# Side-chain requirements for a nanobody against a Sandarakinorhabdus globin

The nanobody covered a mainly helical surface of a globin from Sandarakinorhabdus sp., where alanines and leucines lay among a few polar and charged side chains. Structures and effects on binding alike were computed from a model's assessment of each interface, and none was measured.

Target sequence, possibly one domain of the protein: MTHRDALEASLELAIARNGDPQPAIYARLFALHPAMEAEFWRDTSGRIRGEMLARSFEMLPDLAAPHAPDGGQEIQGWGGAFLSTEAVTHEAYGIPRRVFADFLPIVAAVIRDSCGAGFTPAMAAAWNTVLARGLAVLAGLPMR

Starting nanobody: EVQLVESGGGLVQAGGSLRLSCVASGITFSDYQMAWYRQPPGNERDWVATIPDGTTFYADSVKGRFTVSRDNAKNTLYLQMNSLEPEDTATYYCWDLWDQIWGQGTLVTVSS

Co-folded model of the target and the binder:
Amino acid sequence: MTHRDALEASLELAIARNGDPQPAIYARLFALHPAMEAEFWRDTSGRIRGEMLARSFEMLPDLAAPHAPDGGQEIQGWGGAFLSTEAVTHEAYGIPRRVFADFLPIVAAVIRDSCGAGFTPAMAAAWNTVLARGLAVLAGLPMR
Amino acid sequence: EVQLVESGGGLVQAGGSLRLSCVASGITFSDYQMAWYRQPPGNERDWVATIPDGTTFYADSVKGRFTVSRDNAKNTLYLQMNSLEPEDTATYYCWDLWDQIWGQGTLVTVSS
Repeated sequence: MTHRDALEASLELAIARNGDPQPAIYARLFALHPAMEAEFWRDTSGRIRGEMLARSFEMLPDLAAPHAPDGGQEIQGWGGAFLSTEAVTHEAYGIPRRVFADFLPIVAAVIRDSCGAGFTPAMAAAWNTVLARGLAVLAGLPMR
Repeated sequence: EVQLVESGGGLVQAGGSLRLSCVASGITFSDYQMAWYRQPPGNERDWVATIPDGTTFYADSVKGRFTVSRDNAKNTLYLQMNSLEPEDTATYYCWDLWDQIWGQGTLVTVSS
């Protein structure tokens, strides 16, 4: 089972067992960063939050996949490029980069919790790779 | 209850080396990822290094000088810091990515 397959299986299982993870993800984000709830006051329908999560689910399989057959720690697939763009866009929108950097770990934790006993070592390994690549992508961005 | 404790910091001259440790308790170490961060005086915390599944990742500013490793039997994350520069002066933290928990930090001061 590849990291991509294990990551996708974790998302499917979490949704099957616990439904939409969006409320739990943003509840944890706002508990960790209370000031960010005020920044989301214009998102009365949850649409902006839903789009952020949907985009994250689109990129995660690519971040989990190997991109460099010669054993480099390649993080420059389209998922990495997408994450870079989203971080810069959110920073311009007023969301500090350090807050954005917590998003993927929080998503991972909510998915793990939603899977419960069904969260396998293979799923953990896939998420660990995604989180490490996310940190490396975000650390490479210039300060603005 | 999860606890992270860093140690190994101290005063060292430029060009010197230090080895930091982060001991984790209250968790199954193999089920989560920890990262090294550092906070220079008057600045925000910056990511330094992590090691998922034996694969190492580093911030560009430390590549080739720092080595991250872990010992699952001891629930310990290590950071070997070589060729230290004054810009490496910071409080070094380990962070549990899964639980969003920080250690207390260990101070590294690099004098010129």

Residues were numbered sequentially along each chain, without an antibody numbering scheme. Every swap was made in the binder, and each variant was built on and compared with the incumbent, the best design up to that point. Because swaps came in pairs, their individual effects could only be inferred.

## 1. Q33T+L97F

Q33T+L97F ranked worse than the starting design, which remained the incumbent. In CDR1, Q33 had hydrogen-bonded to the backbone of the target's N128, and threonine kept a hydrogen bond to that residue. In CDR3, F97 touched the target's L131 and L135 as leucine had. The larger ring thus found no new partner, while binder Q100 lost contact with target L32.

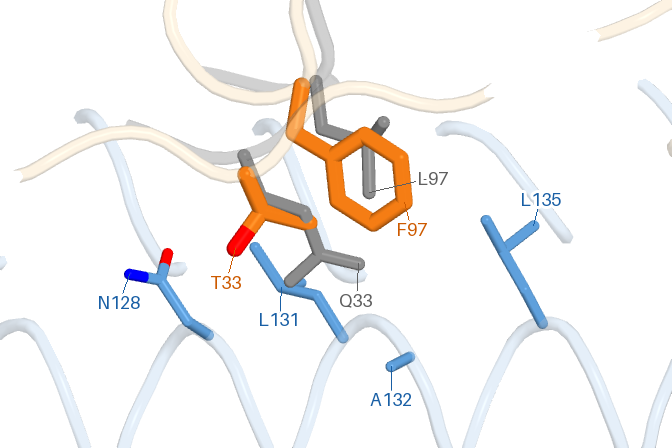
Q33T and L97F near N128, L131 and L135, with old side chains gray, new ones orange and target residues blue. These views use one predicted model apiece and draw its polar contacts as dashes; the text follows the consensus of the predictions, so the two can differ.

## 2. D31Y+P52S

D31Y+P52S ranked about level with the incumbent and was not retained. Y31 in CDR1 gained a backbone hydrogen bond to the target's N128, whereas S52 in CDR2 gave up most of the proline's packing against N128 and A132. The pose shifted, adding contacts with target L32 and P105 but costing binder T50 its contact with A132. Gains and losses may have cancelled.

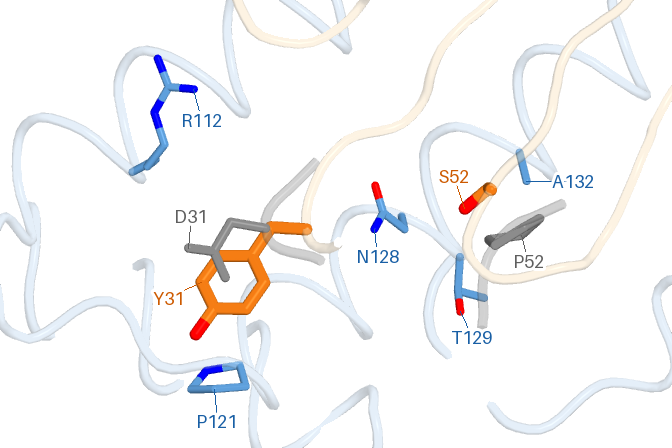
D31Y and P52S beside the target's R112, N128 and A132.

## 3. T50Y+F57M

The T50Y+F57M variant was expected to be a weaker binder. In CDR2, Y50 spread from the target's A132 onto L131 and L135, while M57 kept A132 but exchanged Q73 and R133 for A136. The binder moved, and its Q33 lost the hydrogen bond to N128. Tyrosine may have been too bulky for a site where threonine had lain directly against an alanine.

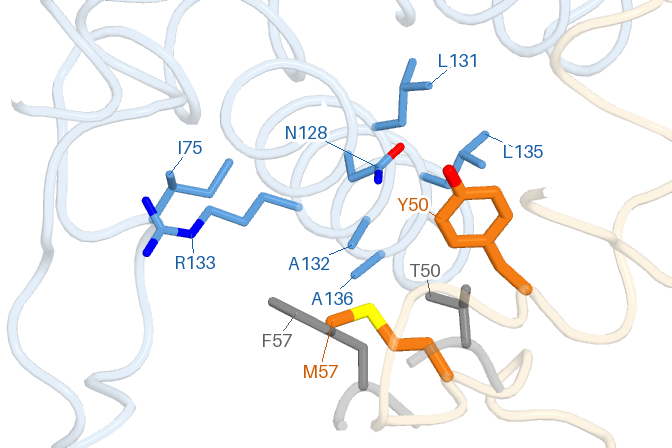
T50Y and F57M with the target's L131, A132, R133 and A136.

## 4. D53N+T55V

With D53N+T55V, the design ranked worse. D53 had rested against the target's A125 and T55 had grazed Q73, but neither CDR2 replacement held a lasting contact. In the altered pose, binder Q33, W47 and T50 also lost packing against N128, A136 and A132, respectively. Removing a charge and a hydroxyl had apparently loosened the fit along this helix.

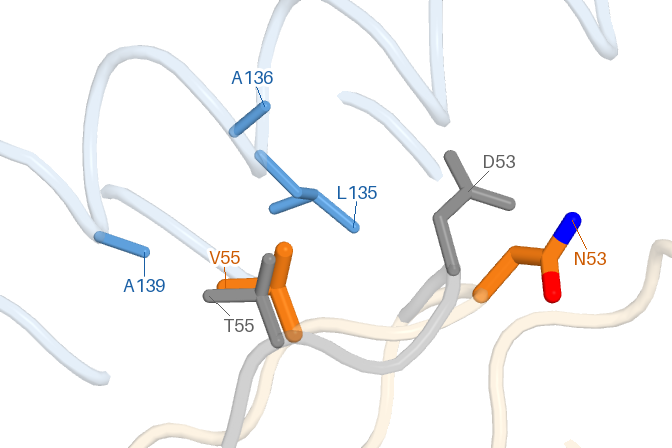
D53N and T55V with the target's L135, A136 and A139, the old binder laid onto the new pose.

## 5. Q33L+P52A

Q33L+P52A was expected to be a stronger binder and became the incumbent. Leucine gave up the glutamine's hydrogen bond but packed against the target's N128, L131 and A132. The smaller A52 kept N128 and released A132, and binder F57 lost Q73. Covering the nonpolar patch beside N128 plausibly outweighed the lost bond, although the alanine could also have contributed.

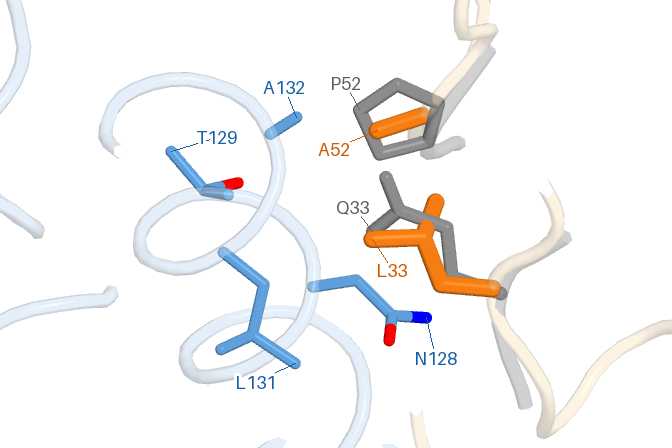
Q33L and P52A against the target's N128, L131 and A132.

## 6. Y32L+D99E

Y32L+D99E ranked below the new incumbent. In CDR3, glutamate preserved the salt bridge that D99 had made with the target's R112. In CDR1, leucine lost the tyrosine's light contacts with R112 and N128. These small changes explained little, though they suggested that the tyrosine mattered more than its slight contact implied.

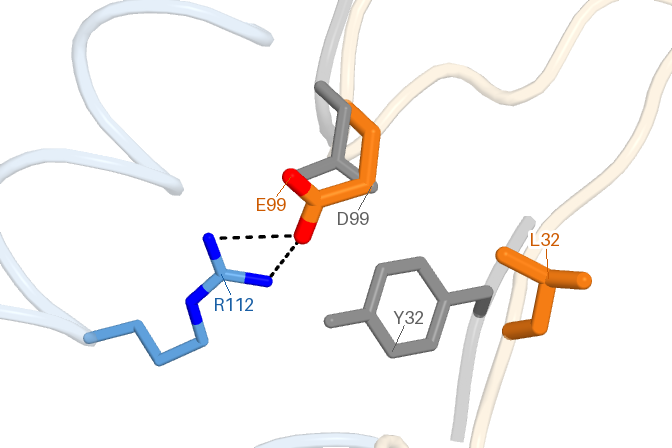
Y32L and D99E near the target's R112.

## 7. F57I+L97W

F57I+L97W was expected to be a much weaker binder. Isoleucine kept only the target's A136, losing A132 and R133. W97 left L135 and reached A108 and W127, both partners of the binder's neighbouring W98. The pose changed and W98 lost A108 and A109, suggesting that the two tryptophans competed for one hydrophobic site.

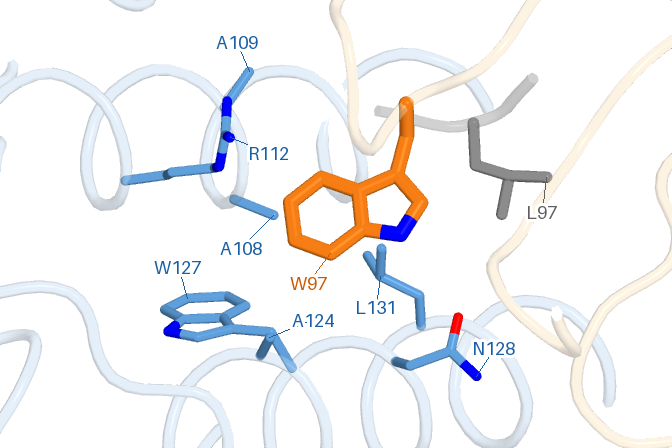
L97W among the target's A108, W127 and L131.

## 8. Y32S+D53A

The pair Y32S+D53A ranked far worse. Y32 had only brushed the target's R112 and N128, and D53 its H3, yet shortening both was accompanied by a change of pose. Binder W47 and L97 both lost L135, and F57 lost R133. The two peripheral side chains may have helped orient the binder over the hydrophobic centre.

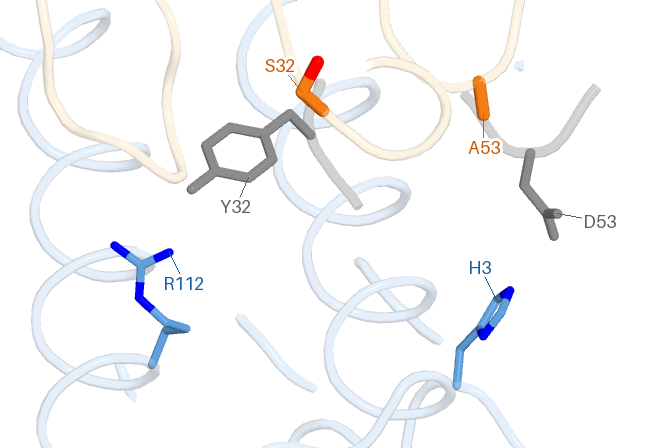
Y32S and D53A near the target's H3 and R112.

## 9. L97H+W98Y

L97H+W98Y also ranked far worse, and its pose could not be predicted reliably. In the incumbent, L97 had covered the target's L131 and L135. W98 had lain among A108, A109, R112, F119, W127 and L131 while hydrogen-bonding to N128. A polar histidine and a smaller tyrosine probably matched this largely nonpolar site poorly, although no new contacts could be assigned.

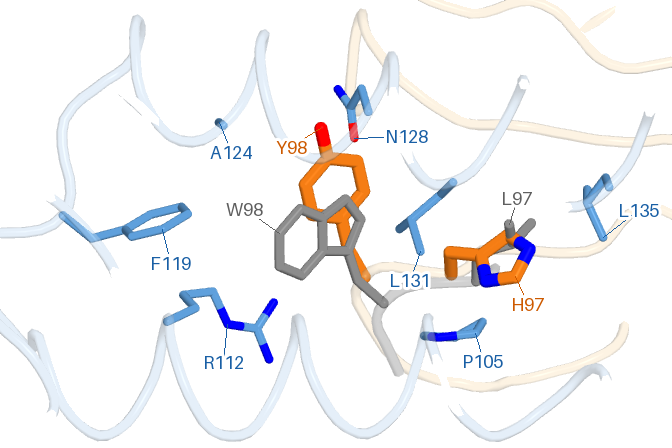
L97H and W98Y near the target's R112, F119, N128 and L131, the variant laid onto the earlier design's pose.

## 10. T28E+M34I

T28E+M34I ranked better and was carried forward, together with Q33L+P52A, as the incumbent. Neither CDR1 position made a persistent target contact before or after, so direct contacts did not explain the gain. An effect on loop shape was possible: in this design, binder Y32 hydrogen-bonded to the target's R112, and D31 touched A124 and formed a backbone hydrogen bond to N128.

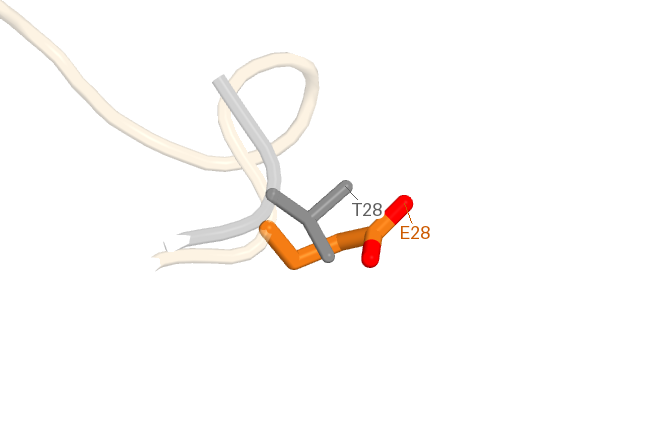
T28E, with no target residue close enough to be drawn.

## 11. Y32G+T50S

A much weaker binder was expected from Y32G+T50S. Glycine removed the hydrogen bond to the target's R112 and only skimmed N128. Serine, lacking the threonine's methyl group, lost A132 and made just a faint contact with L135. Binder L97 also lost L135, and W98 lost A109. New contacts elsewhere, including a salt bridge from framework E44 to target R98, did not compensate.

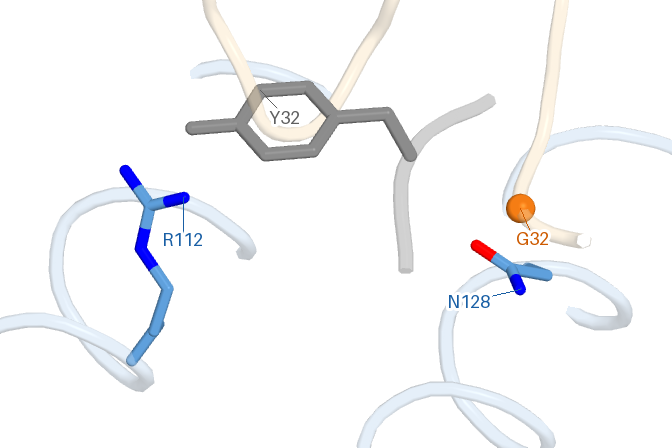
Y32G beside the target's R112 and N128.

## 12. D31N+L33T

D31N+L33T ranked worse than the incumbent. N31 reproduced the aspartate's contacts with the target's A124 and N128. T33 formed several hydrogen bonds with N128 but no longer reached L131 or A132. This supported the inference that nonpolar coverage at position 33 was worth more than added hydrogen bonding, though the loss of charge at 31 could not be excluded as a cause.

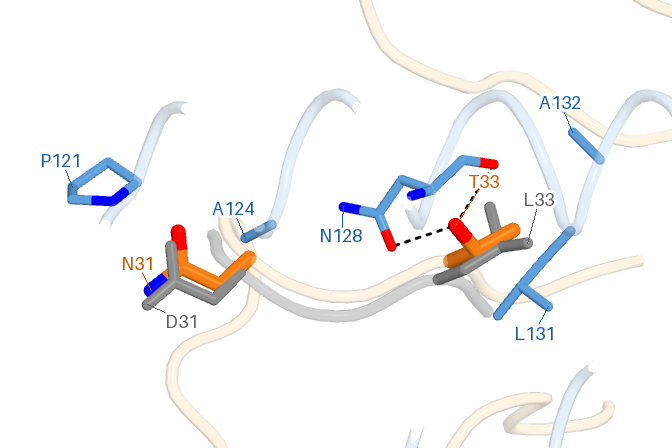
D31N and L33T with the target's A124, N128, L131 and A132.

## 13. D31Y+D99W

The D31Y+D99W design was expected to be a weaker binder. Y31 kept the target's A124 and gained packing and a hydrogen bond at F119, but lost the backbone bond to N128. W99 lay against R112, which aspartate had only grazed in this incumbent, and binder Y32 lost its hydrogen bond to that arginine. The added aromatic bulk seemed a poor exchange for these polar interactions.

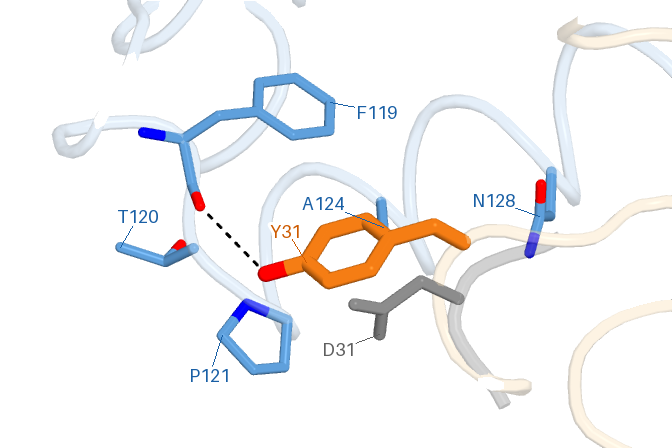
D31Y near the target's F119, A124 and N128.

## 14. F57D+Q100R

F57D+Q100R ranked far below the incumbent. In CDR3, R100 kept the contact with target L32 and added a salt bridge to D102. D57, however, lost A132 and R133 and touched only A136, forming no salt bridge with the arginine. Binder D31 and Y32 lost their hydrogen bonds as well. Placing a charge where a ring had covered nonpolar surface was a plausible cause.

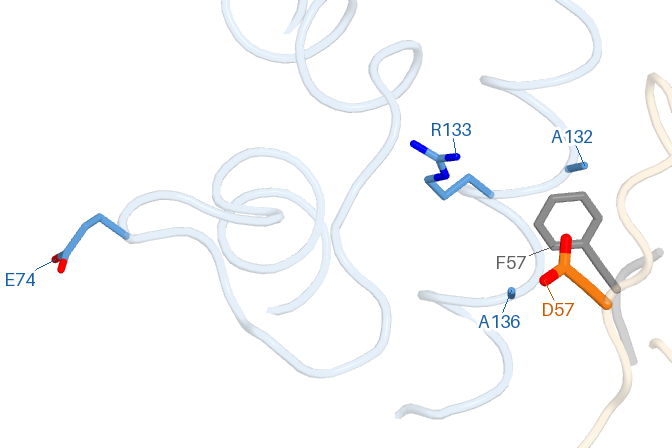
F57D near the target's E74, A132, R133 and A136.

## 15. L33M+F57L

L33M+F57L was expected to be a far weaker binder, although both swaps preserved hydrophobicity. M33 kept the target's N128 and L131 but lost A132, and L57 moved from A132 and R133 to L135 and A136. The binder settled differently, without the bond from its Y32 to R112. Every replacement of F57 had lost R133, suggesting that the flat ring mattered beyond its nonpolar character.

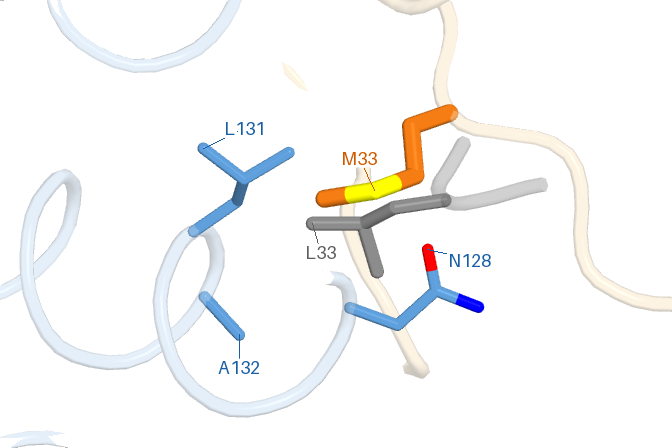
L33M beside the target's N128, L131 and A132.

## The best design and what the target favored

The best design was variant 10, carrying T28E+Q33L+M34I+P52A. It ranked far better than the starting nanobody, and its interface was predicted with confidence.

Final sequence: EVQLVESGGGLVQAGGSLRLSCVASGIEFSDYLIAWYRQPPGNERDWVATIADGTTFYADSVKGRFTVSRDNAKNTLYLQMNSLEPEDTATYYCWDLWDQIWGQGTLVTVSS

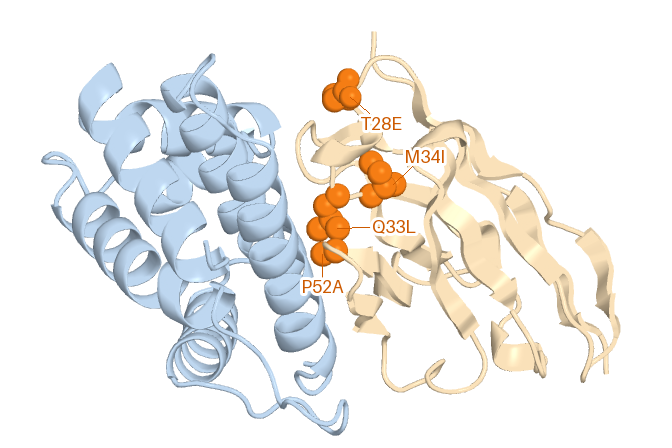
The final complex, with the target pale blue, the binder pale orange and side chains differing from the start shown as orange spheres.

The predictions favored a hydrophobic core of well-matched shapes. Binder W98 filled the site bounded by the target's A108, A109, R112, F119, W127 and L131, while leucines at 33 and 97 covered L131 and its neighbours. T50 and F57 lay on A132, with the ring extending to R133, and the small A52 rested on N128. Framework W47, which was never varied, covered L135, A136 and A139.

Polar contacts suited the rim, where binder Y32 hydrogen-bonded to target R112, D53 to H3, and the D31 backbone to N128. E28 and I34 belonged to the favored design without touching the target.

Within the limits of paired swaps, the predictions argued against replacing Y32, D53, F57 or W98, putting a ring at 97, making 50 larger or smaller, and exchanging L33 for threonine or methionine. Extra hydrogen bonds and salt bridges did not rescue variants that had lost packing on the helix running from the target's N128 to A136.